The target is the mini-circle protein from Actinomycetes.

Target sequence: MHRREDRPVNELENLRRWLDDLRATVERKADGLTAEQLAARSTPPSSLSILGLVRHLAQMEHYWFVLTLSRADEPQLYVADGDWDAQFRDAVADQAVVDEAFETWRAVRVRADAVLDRLEPGDLEFVWDADDRTGSVRGALTQVLYEYARHAGHLDLLREAIDGQTGE

Starting nanobody binder, numbered sequentially along its chain: QVQLVESGGGVVQPGRSLRLSCAASGFTFERYNSGWYRQAPGKQRELVASIFTSLDVIFYADSVKGRFTISRDNSKNTMYLQMNSLKPEDTAVYYCATLITVGGKKEYYWGQGTQVTVSS

Predicted complex (target, then binder):
Amino acid sequence: MHRREDRPVNELENLRRWLDDLRATVERKADGLTAEQLAARSTPPSSLSILGLVRHLAQMEHYWFVLTLSRADEPQLYVADGDWDAQFRDAVADQAVVDEAFETWRAVRVRADAVLDRLEPGDLEFVWDADDRTGSVRGALTQVLYEYARHAGHLDLLREAIDGQTGE
Amino acid sequence: QVQLVESGGGVVQPGRSLRLSCAASGFTFERYNSGWYRQAPGKQRELVASIFTSLDVIFYADSVKGRFTISRDNSKNTMYLQMNSLKPEDTAVYYCATLITVGGKKEYYWGQGTQVTVSS
Repeated sequence: MHRREDRPVNELENLRRWLDDLRATVERKADGLTAEQLAARSTPPSSLSILGLVRHLAQMEHYWFVLTLSRADEPQLYVADGDWDAQFRDAVADQAVVDEAFETWRAVRVRADAVLDRLEPGDLEFVWDADDRTGSVRGALTQVLYEYARHAGHLDLLREAIDGQTGE
Repeated sequence: QVQLVESGGGVVQPGRSLRLSCAASGFTFERYNSGWYRQAPGKQRELVASIFTSLDVIFYADSVKGRFTISRDNSKNTMYLQMNSLKPEDTAVYYCATLITVGGKKEYYWGQGTQVTVSS
């Protein structure tokens, strides 16, 4: 039986492990579904869909890790002119839209990991806006984890309504 | 012992320039995240500019972007703030600060500050 790594997990490593676990949950909750199922608003009256949430989570990783932390001079992914509803409204039952969303989400995770890999554990203390709870490295990372955890709960109910799958 | 000493403050007319310096001892700027902060009377201390060494990026407050430039000279272990097109709103005490590990804990260490006054 293989033993776990014995050294203590620092805070940055722990937060990154939670992020990876939540990313894997999103993969599982979307796995094996058709474009119509992924775009289904399966828990009315909510406008949430699995596809819309994948687009939203890609947007969140891009905004916080790529645009905010690494200061990349790039556009938003699924938001134009402050229209945040487009993430969900444009999540339609079209295989090209599905393929683009998952490709983008997976590519953003790679970019986000490249940024996070350069951090030292103590960089969690770095602050660029003391008046904003997300104006620090810890704050930005915590915000993305919050988005994932909250929406993982939504994905559980959306998936169950589609085909009865339960569990994490 | 970690020390940060600011210099270069003064009284100037609007539209003029000043250059602040921050000399460091007890650590090297090259290895740590450092920046300039300011505090006007009755206001909270705010970030002006910082070098996030881990990502090789620079943060600027929106109010100074395009007018101020942060830099460092690692051979002199000194950080600078070039302040161009100064406005009365830039009047404040300017502090340099560095996020450093001392005794196993990572904390901001602050200089004593240098006054910048832009007369209207």

The structures and binding effects described here are all computed predictions, not measurements.

Step 1. We are deciding which designs to keep, so should the binder's F59->E variant bind the target worse than the starting design, our first reference?

Prediction: Yes, far worse than the reference. In the starting design, F59 in the binder's CDR2 rests against target residues R71, F126 and W128. With glutamate there, the binder cannot be placed on the target reliably. The likely reason is that a charged carboxylate, which prefers water, is a poor substitute for a phenyl ring beside two aromatic side chains, even with an arginine nearby. F59 stays.

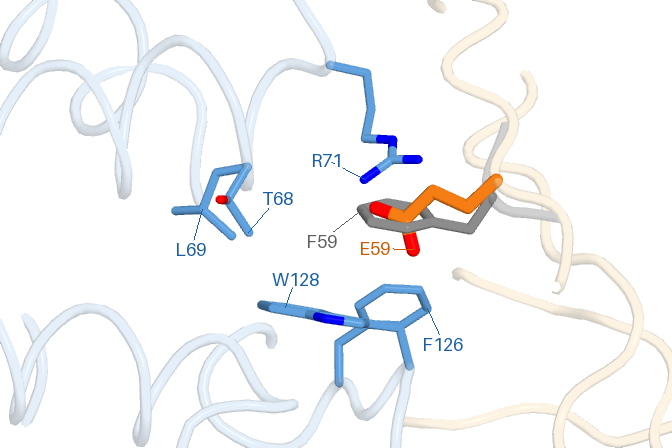
F59->E is laid onto the earlier design's pose, with the old side chain in gray, the new one in orange and target residues, including R71, F126 and W128, in blue. Dashes in these pictures mark polar contacts in a single prediction; only those that persist from model to model count as bonds in the text.

Step 2. Where does the binder's F52->R variant land relative to the reference?

Prediction: Far below it. F52, also in CDR2, touches the target's L119, D123, F126 and V137, whereas the arginine variant has no dependable modelled position. Although D123 offers an opposite charge, the rest of this patch is nonpolar, and burying a long, charged side chain in it probably costs more than a salt bridge could repay. The edit is dropped.

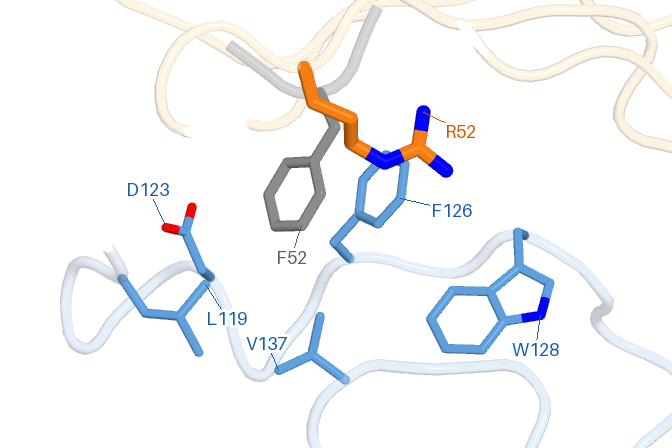
F52->R is overlaid on the earlier pose beside target residues L119, D123, F126, W128 and V137.

Step 3. Will the target be bound less tightly after L55->I in the binder's CDR2?

Prediction: Yes, much less tightly. L55 nestles among the target's L69, V115, R118 and L119 and makes a backbone hydrogen bond to R118. No trustworthy arrangement emerges with isoleucine. The two residues are alike in size and greasiness, so shape is the probable cause: isoleucine branches right next to the backbone, which may strain the loop or fit badly against the target's helices. L55 is retained.

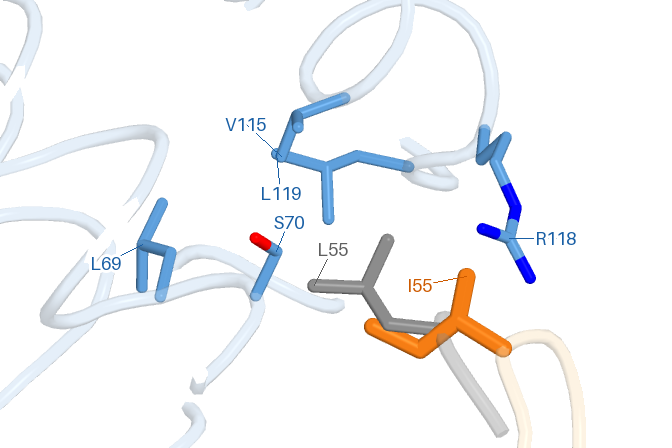
L55->I is superimposed on the earlier pose among target residues L69, S70, V115, R118 and L119.

Step 4. In choosing what to keep, should we expect the binder's F59->P variant to bind worse than the reference?

Prediction: Yes, far worse. The edit removes the ring that meets the target's R71, F126 and W128, and it leaves the binder's placement uncertain. Proline is too compact to cover the same surface. It also lacks a backbone NH and restricts the chain's geometry, so it may disturb the local fold as well. The reference is unchanged.

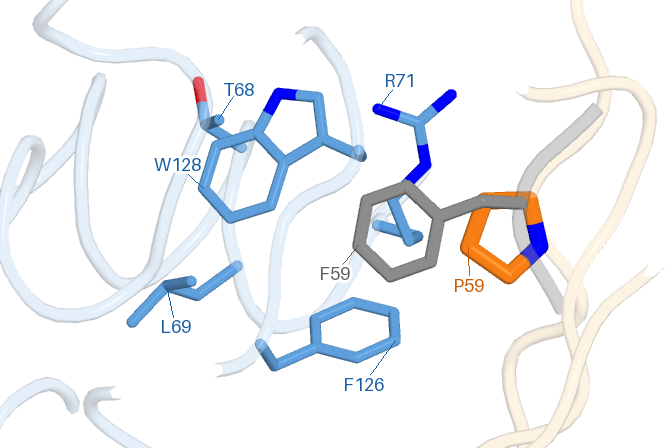
F59->P is laid onto the earlier pose near target residues R71, F126 and W128.

Step 5. Where does I51->V, in the binder's CDR2, place the design relative to the reference?

Prediction: Above it. Neither isoleucine nor valine keeps a steady contact with the target, so the contacts do not explain the gain. Position 51 lies between the binder's S50 and F52, which both touch the target's F126, and a smaller residue might let them settle differently, but that is conjecture. The design with V51 becomes the reference.

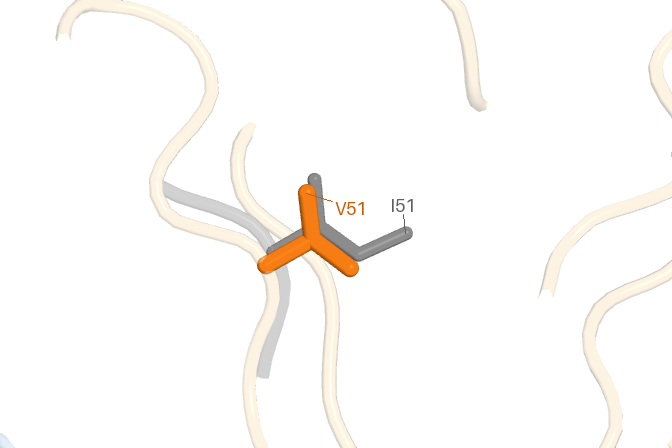
I51->V is shown in close-up, with no target residue near enough to be drawn.

Step 6. Will the binder hold the target less tightly after Y108->F in its CDR3?

Prediction: Yes, far less tightly. Y108 forms a hydrogen bond to the backbone of the target's V127, and the phenylalanine variant finds no reliable binding position. The edit keeps the ring and removes only the hydroxyl, which suggests that this hydrogen bond is an important anchor for CDR3 on the target loop. Y108 stays.

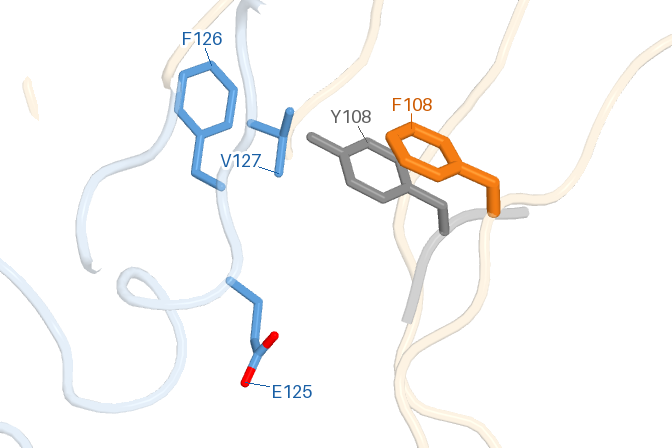
Y108->F is shown beside target residues E125, F126 and V127.

Step 7. As we sort the designs, should the S54->L variant in the binder's CDR2 bind worse than the reference?

Prediction: Yes, much worse. S54 hydrogen-bonds to the target's D123, a residue that also accepts a hydrogen bond from the binder's N33. With leucine, the modelled complex is too uncertain to read contacts from. Leucine's side chain cannot replace the serine's bond, and it presumably pushes nonpolar bulk against a carboxylate that needs polar partners. The edit is set aside.

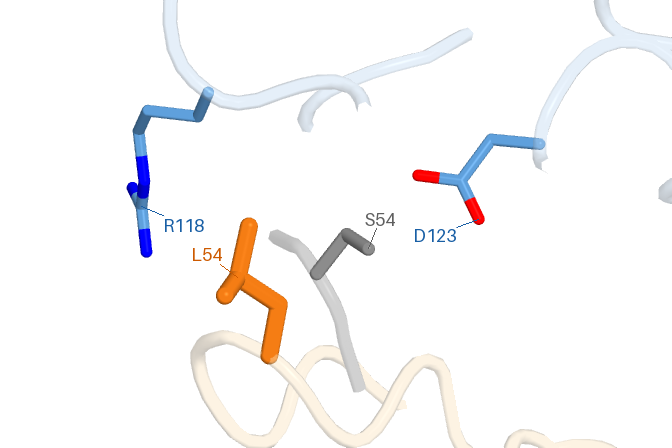
S54->L is overlaid on the earlier pose next to target residues R118 and D123.

Step 8. Where does the binder's F52->L variant stand against the reference?

Prediction: Above it. Phenylalanine reaches the target's L119, D123, F126 and V137, while leucine touches only D123 and F126. The lost contacts do not themselves explain an improvement. One reading is that leucine preserves the nonpolar character that arginine gave up, while fitting more comfortably than a rigid ring. L52 joins V51 in the new reference.

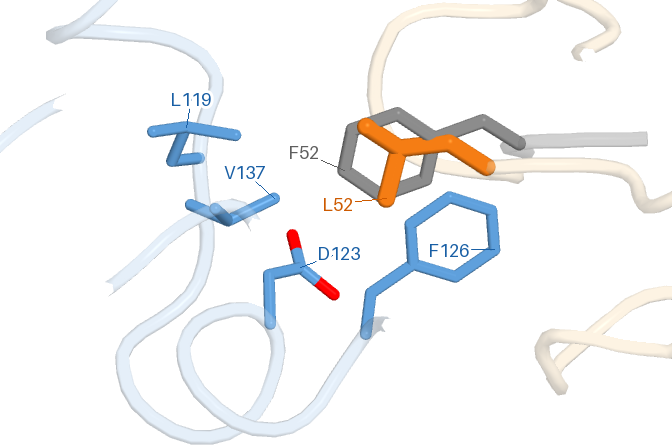
F52->L is shown with target residues L119, D123, F126 and V137.

Step 9. Will the target be bound less tightly after F59->N in the binder?

Prediction: Yes, far less tightly. Of the ring's partners on the target, R71, F126 and W128, asparagine keeps only W128. A close approach between two positive charges, the binder's K65 and the target's R71, also disappears. Any relief from that repulsion seems to be outweighed by having a small polar amide where a broad nonpolar face used to lie. F59 is kept.

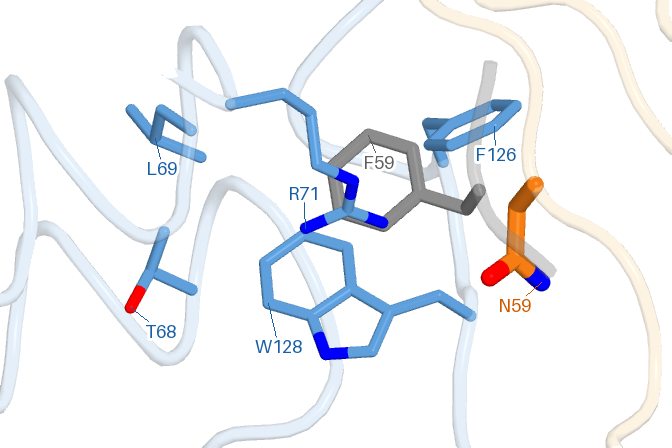
F59->N is shown near target residues R71, F126 and W128.

Step 10. Before deciding whether to keep it, should we expect V57->L in the binder's CDR2 to bind worse than the reference?

Prediction: Yes, far worse. V57 lies against the target's S70 and R71, where a helix gives way to a loop. The leucine variant yields no convincing complex, so its contacts are unknown. Leucine is longer and branches farther from the backbone, and the result suggests that this spot suits a compact side chain. V57 remains.

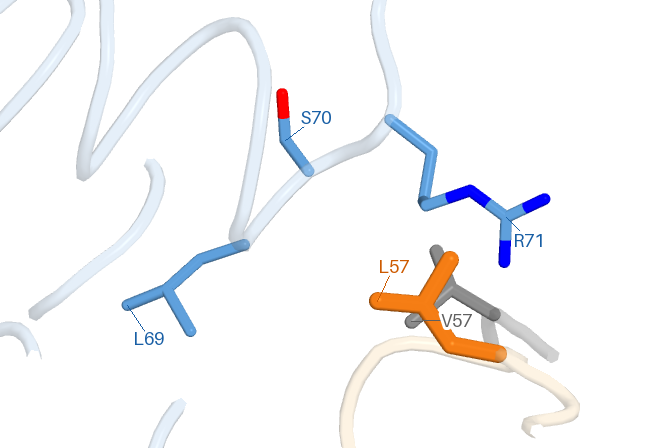
V57->L is shown alongside target residues L69, S70 and R71.

Step 11. Where does the binder's S54->W variant fall relative to the reference?

Prediction: Far below it. The hydroxyl that bonds to the target's D123 is gone, and the binder no longer has a well-defined place on the target. Tryptophan does have a hydrogen-bond donor, but it is fixed in a large, rigid ring that probably cannot be positioned where serine's hydroxyl sits. The reference keeps S54.

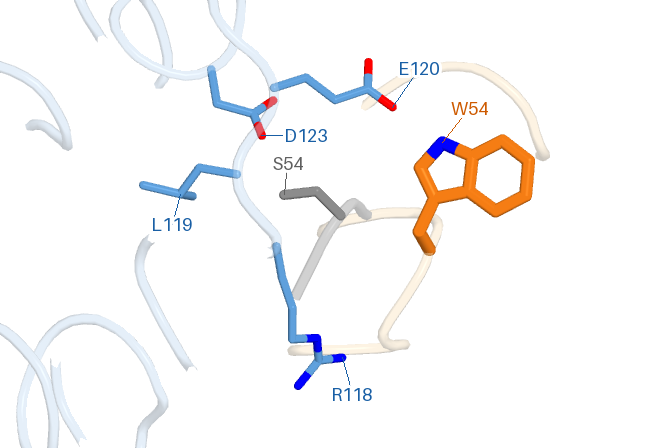
S54->W is superimposed on the earlier pose with target residues R118, L119, E120 and D123.

Step 12. Will the binder grip the target less tightly after its F59->W edit?

Prediction: Yes, less tightly. Tryptophan retains phenylalanine's contacts with the target's R71, F126 and W128 and reaches L69 too. The setback is milder than for the earlier replacements here, which fits a preference for an aromatic ring. The added contact brings no net benefit, perhaps because the larger indole sits less naturally in the space. F59 stays.

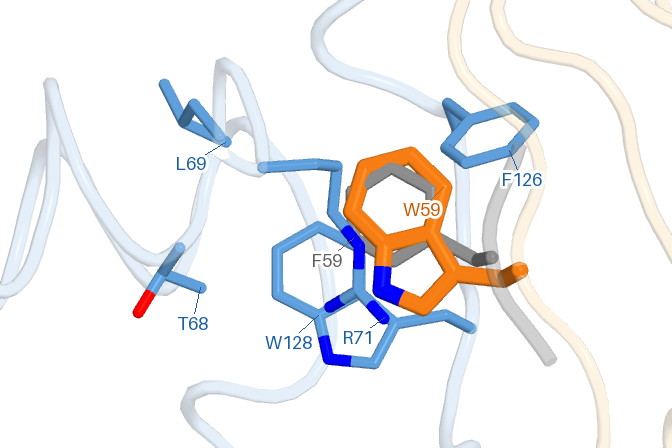
F59->W is shown among target residues T68, L69, R71, F126 and W128.

Step 13. As we weigh which design to keep, should the K106->A variant in the binder's CDR3 bind worse than the reference?

Prediction: No, it should bind far better. K106 touches only the target's G122, while alanine touches both G122 and E125. A lysine might look well suited to this acidic stretch, but it forms no salt bridge there in the model. Removing a long, flexible, charged side chain plausibly spares the cost of confining it and lets CDR3 sit more snugly. The reference now carries V51, L52 and A106.

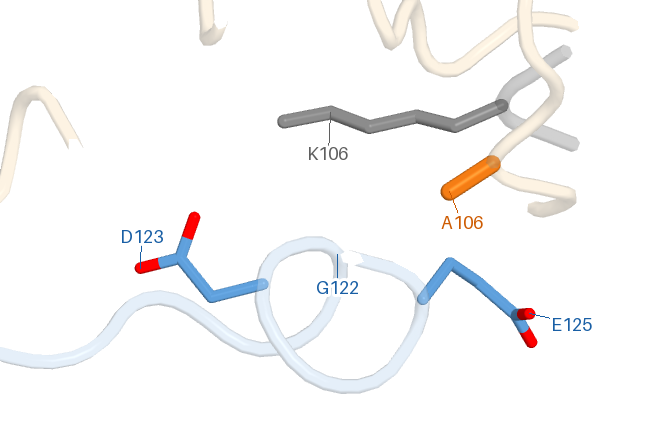
K106->A is shown beside target residues G122, D123 and E125.

Step 14. Where does the binder's F59->N variant land when it is made from this new reference?

Prediction: Below it. Asparagine again touches the target's W128 and loses F126, but now it hydrogen-bonds to R71. Elsewhere, the binder's D56 gains a salt bridge with the target's R118. These polar contacts may be why the drop is smaller than in step 9, although they apparently cannot make up for the ring. The same edit can thus cost different amounts in different backgrounds. It is not carried forward.

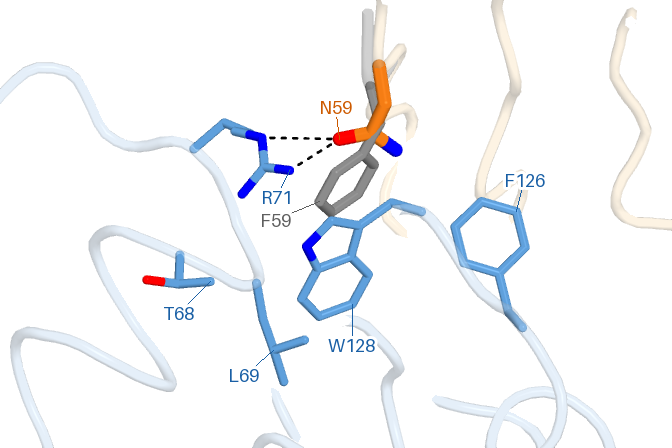
F59->N is shown with target residues T68, L69, R71, F126 and W128.

Step 15. Will the target be held less tightly after S54->R in the binder?

Prediction: Yes, less tightly. Arginine gives up serine's hydrogen bond to the target's D123. Instead it lies against E120 and D123, forms a salt bridge with E120 and makes a backbone hydrogen bond to R118. These interactions may soften the loss compared with leucine or tryptophan, but a short side chain bonded directly to D123 still appears to be the better fit. The reference stands.

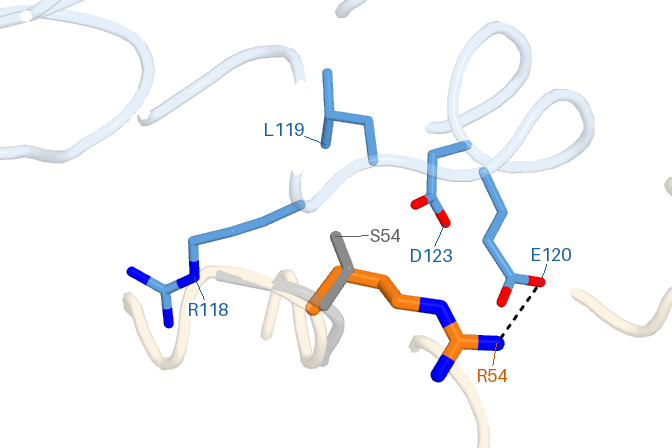
S54->R is shown near target residues R118, L119, E120 and D123.

The best design overall is the one from step 13, which combines I51->V, F52->L and K106->A. It is predicted to bind far better than the starting design, and its interface is modelled with confidence.

Final sequence: QVQLVESGGGVVQPGRSLRLSCAASGFTFERYNSGWYRQAPGKQRELVASVLTSLDVIFYADSVKGRFTISRDNSKNTMYLQMNSLKPEDTAVYYCATLITVGGKAEYYWGQGTQVTVSS

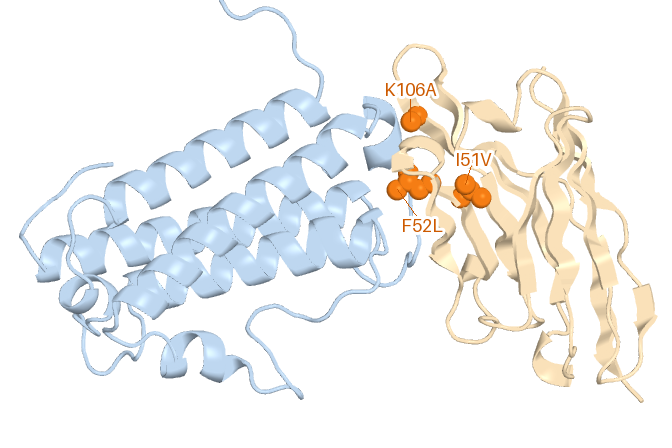
The whole final complex is shown with the target in pale blue, the binder in pale orange and the side chains changed by I51->V, F52->L and K106->A as orange spheres.

For this target, the predictions favor a closely fitted, mostly nonpolar surface around its F126 and W128. The binder's N33, S50, L52, F59 and L99 gather on F126, while framework residue L47 joins F59 on W128. CDR2 carries much of the interface, and shape appears to matter there as much as hydrophobicity. Among the residues tried, the preferred ones are leucine at binder positions 52 and 55, valine at 57 and phenylalanine at 59, along with valine at 51, which has no steady target contact. In CDR3, a small alanine is favored over lysine at 106.

The predictions also favor keeping two hydroxyl groups on the binder: S54 for the target's D123, and Y108 for the backbone of its V127. They argue against arginine at binder position 52, bulky residues at 54, and charged, polar, proline or larger aromatic replacements at 59. Even the mild-looking L55->I, V57->L and Y108->F carry large predicted penalties, and extra contacts alone are no reason to expect tighter binding.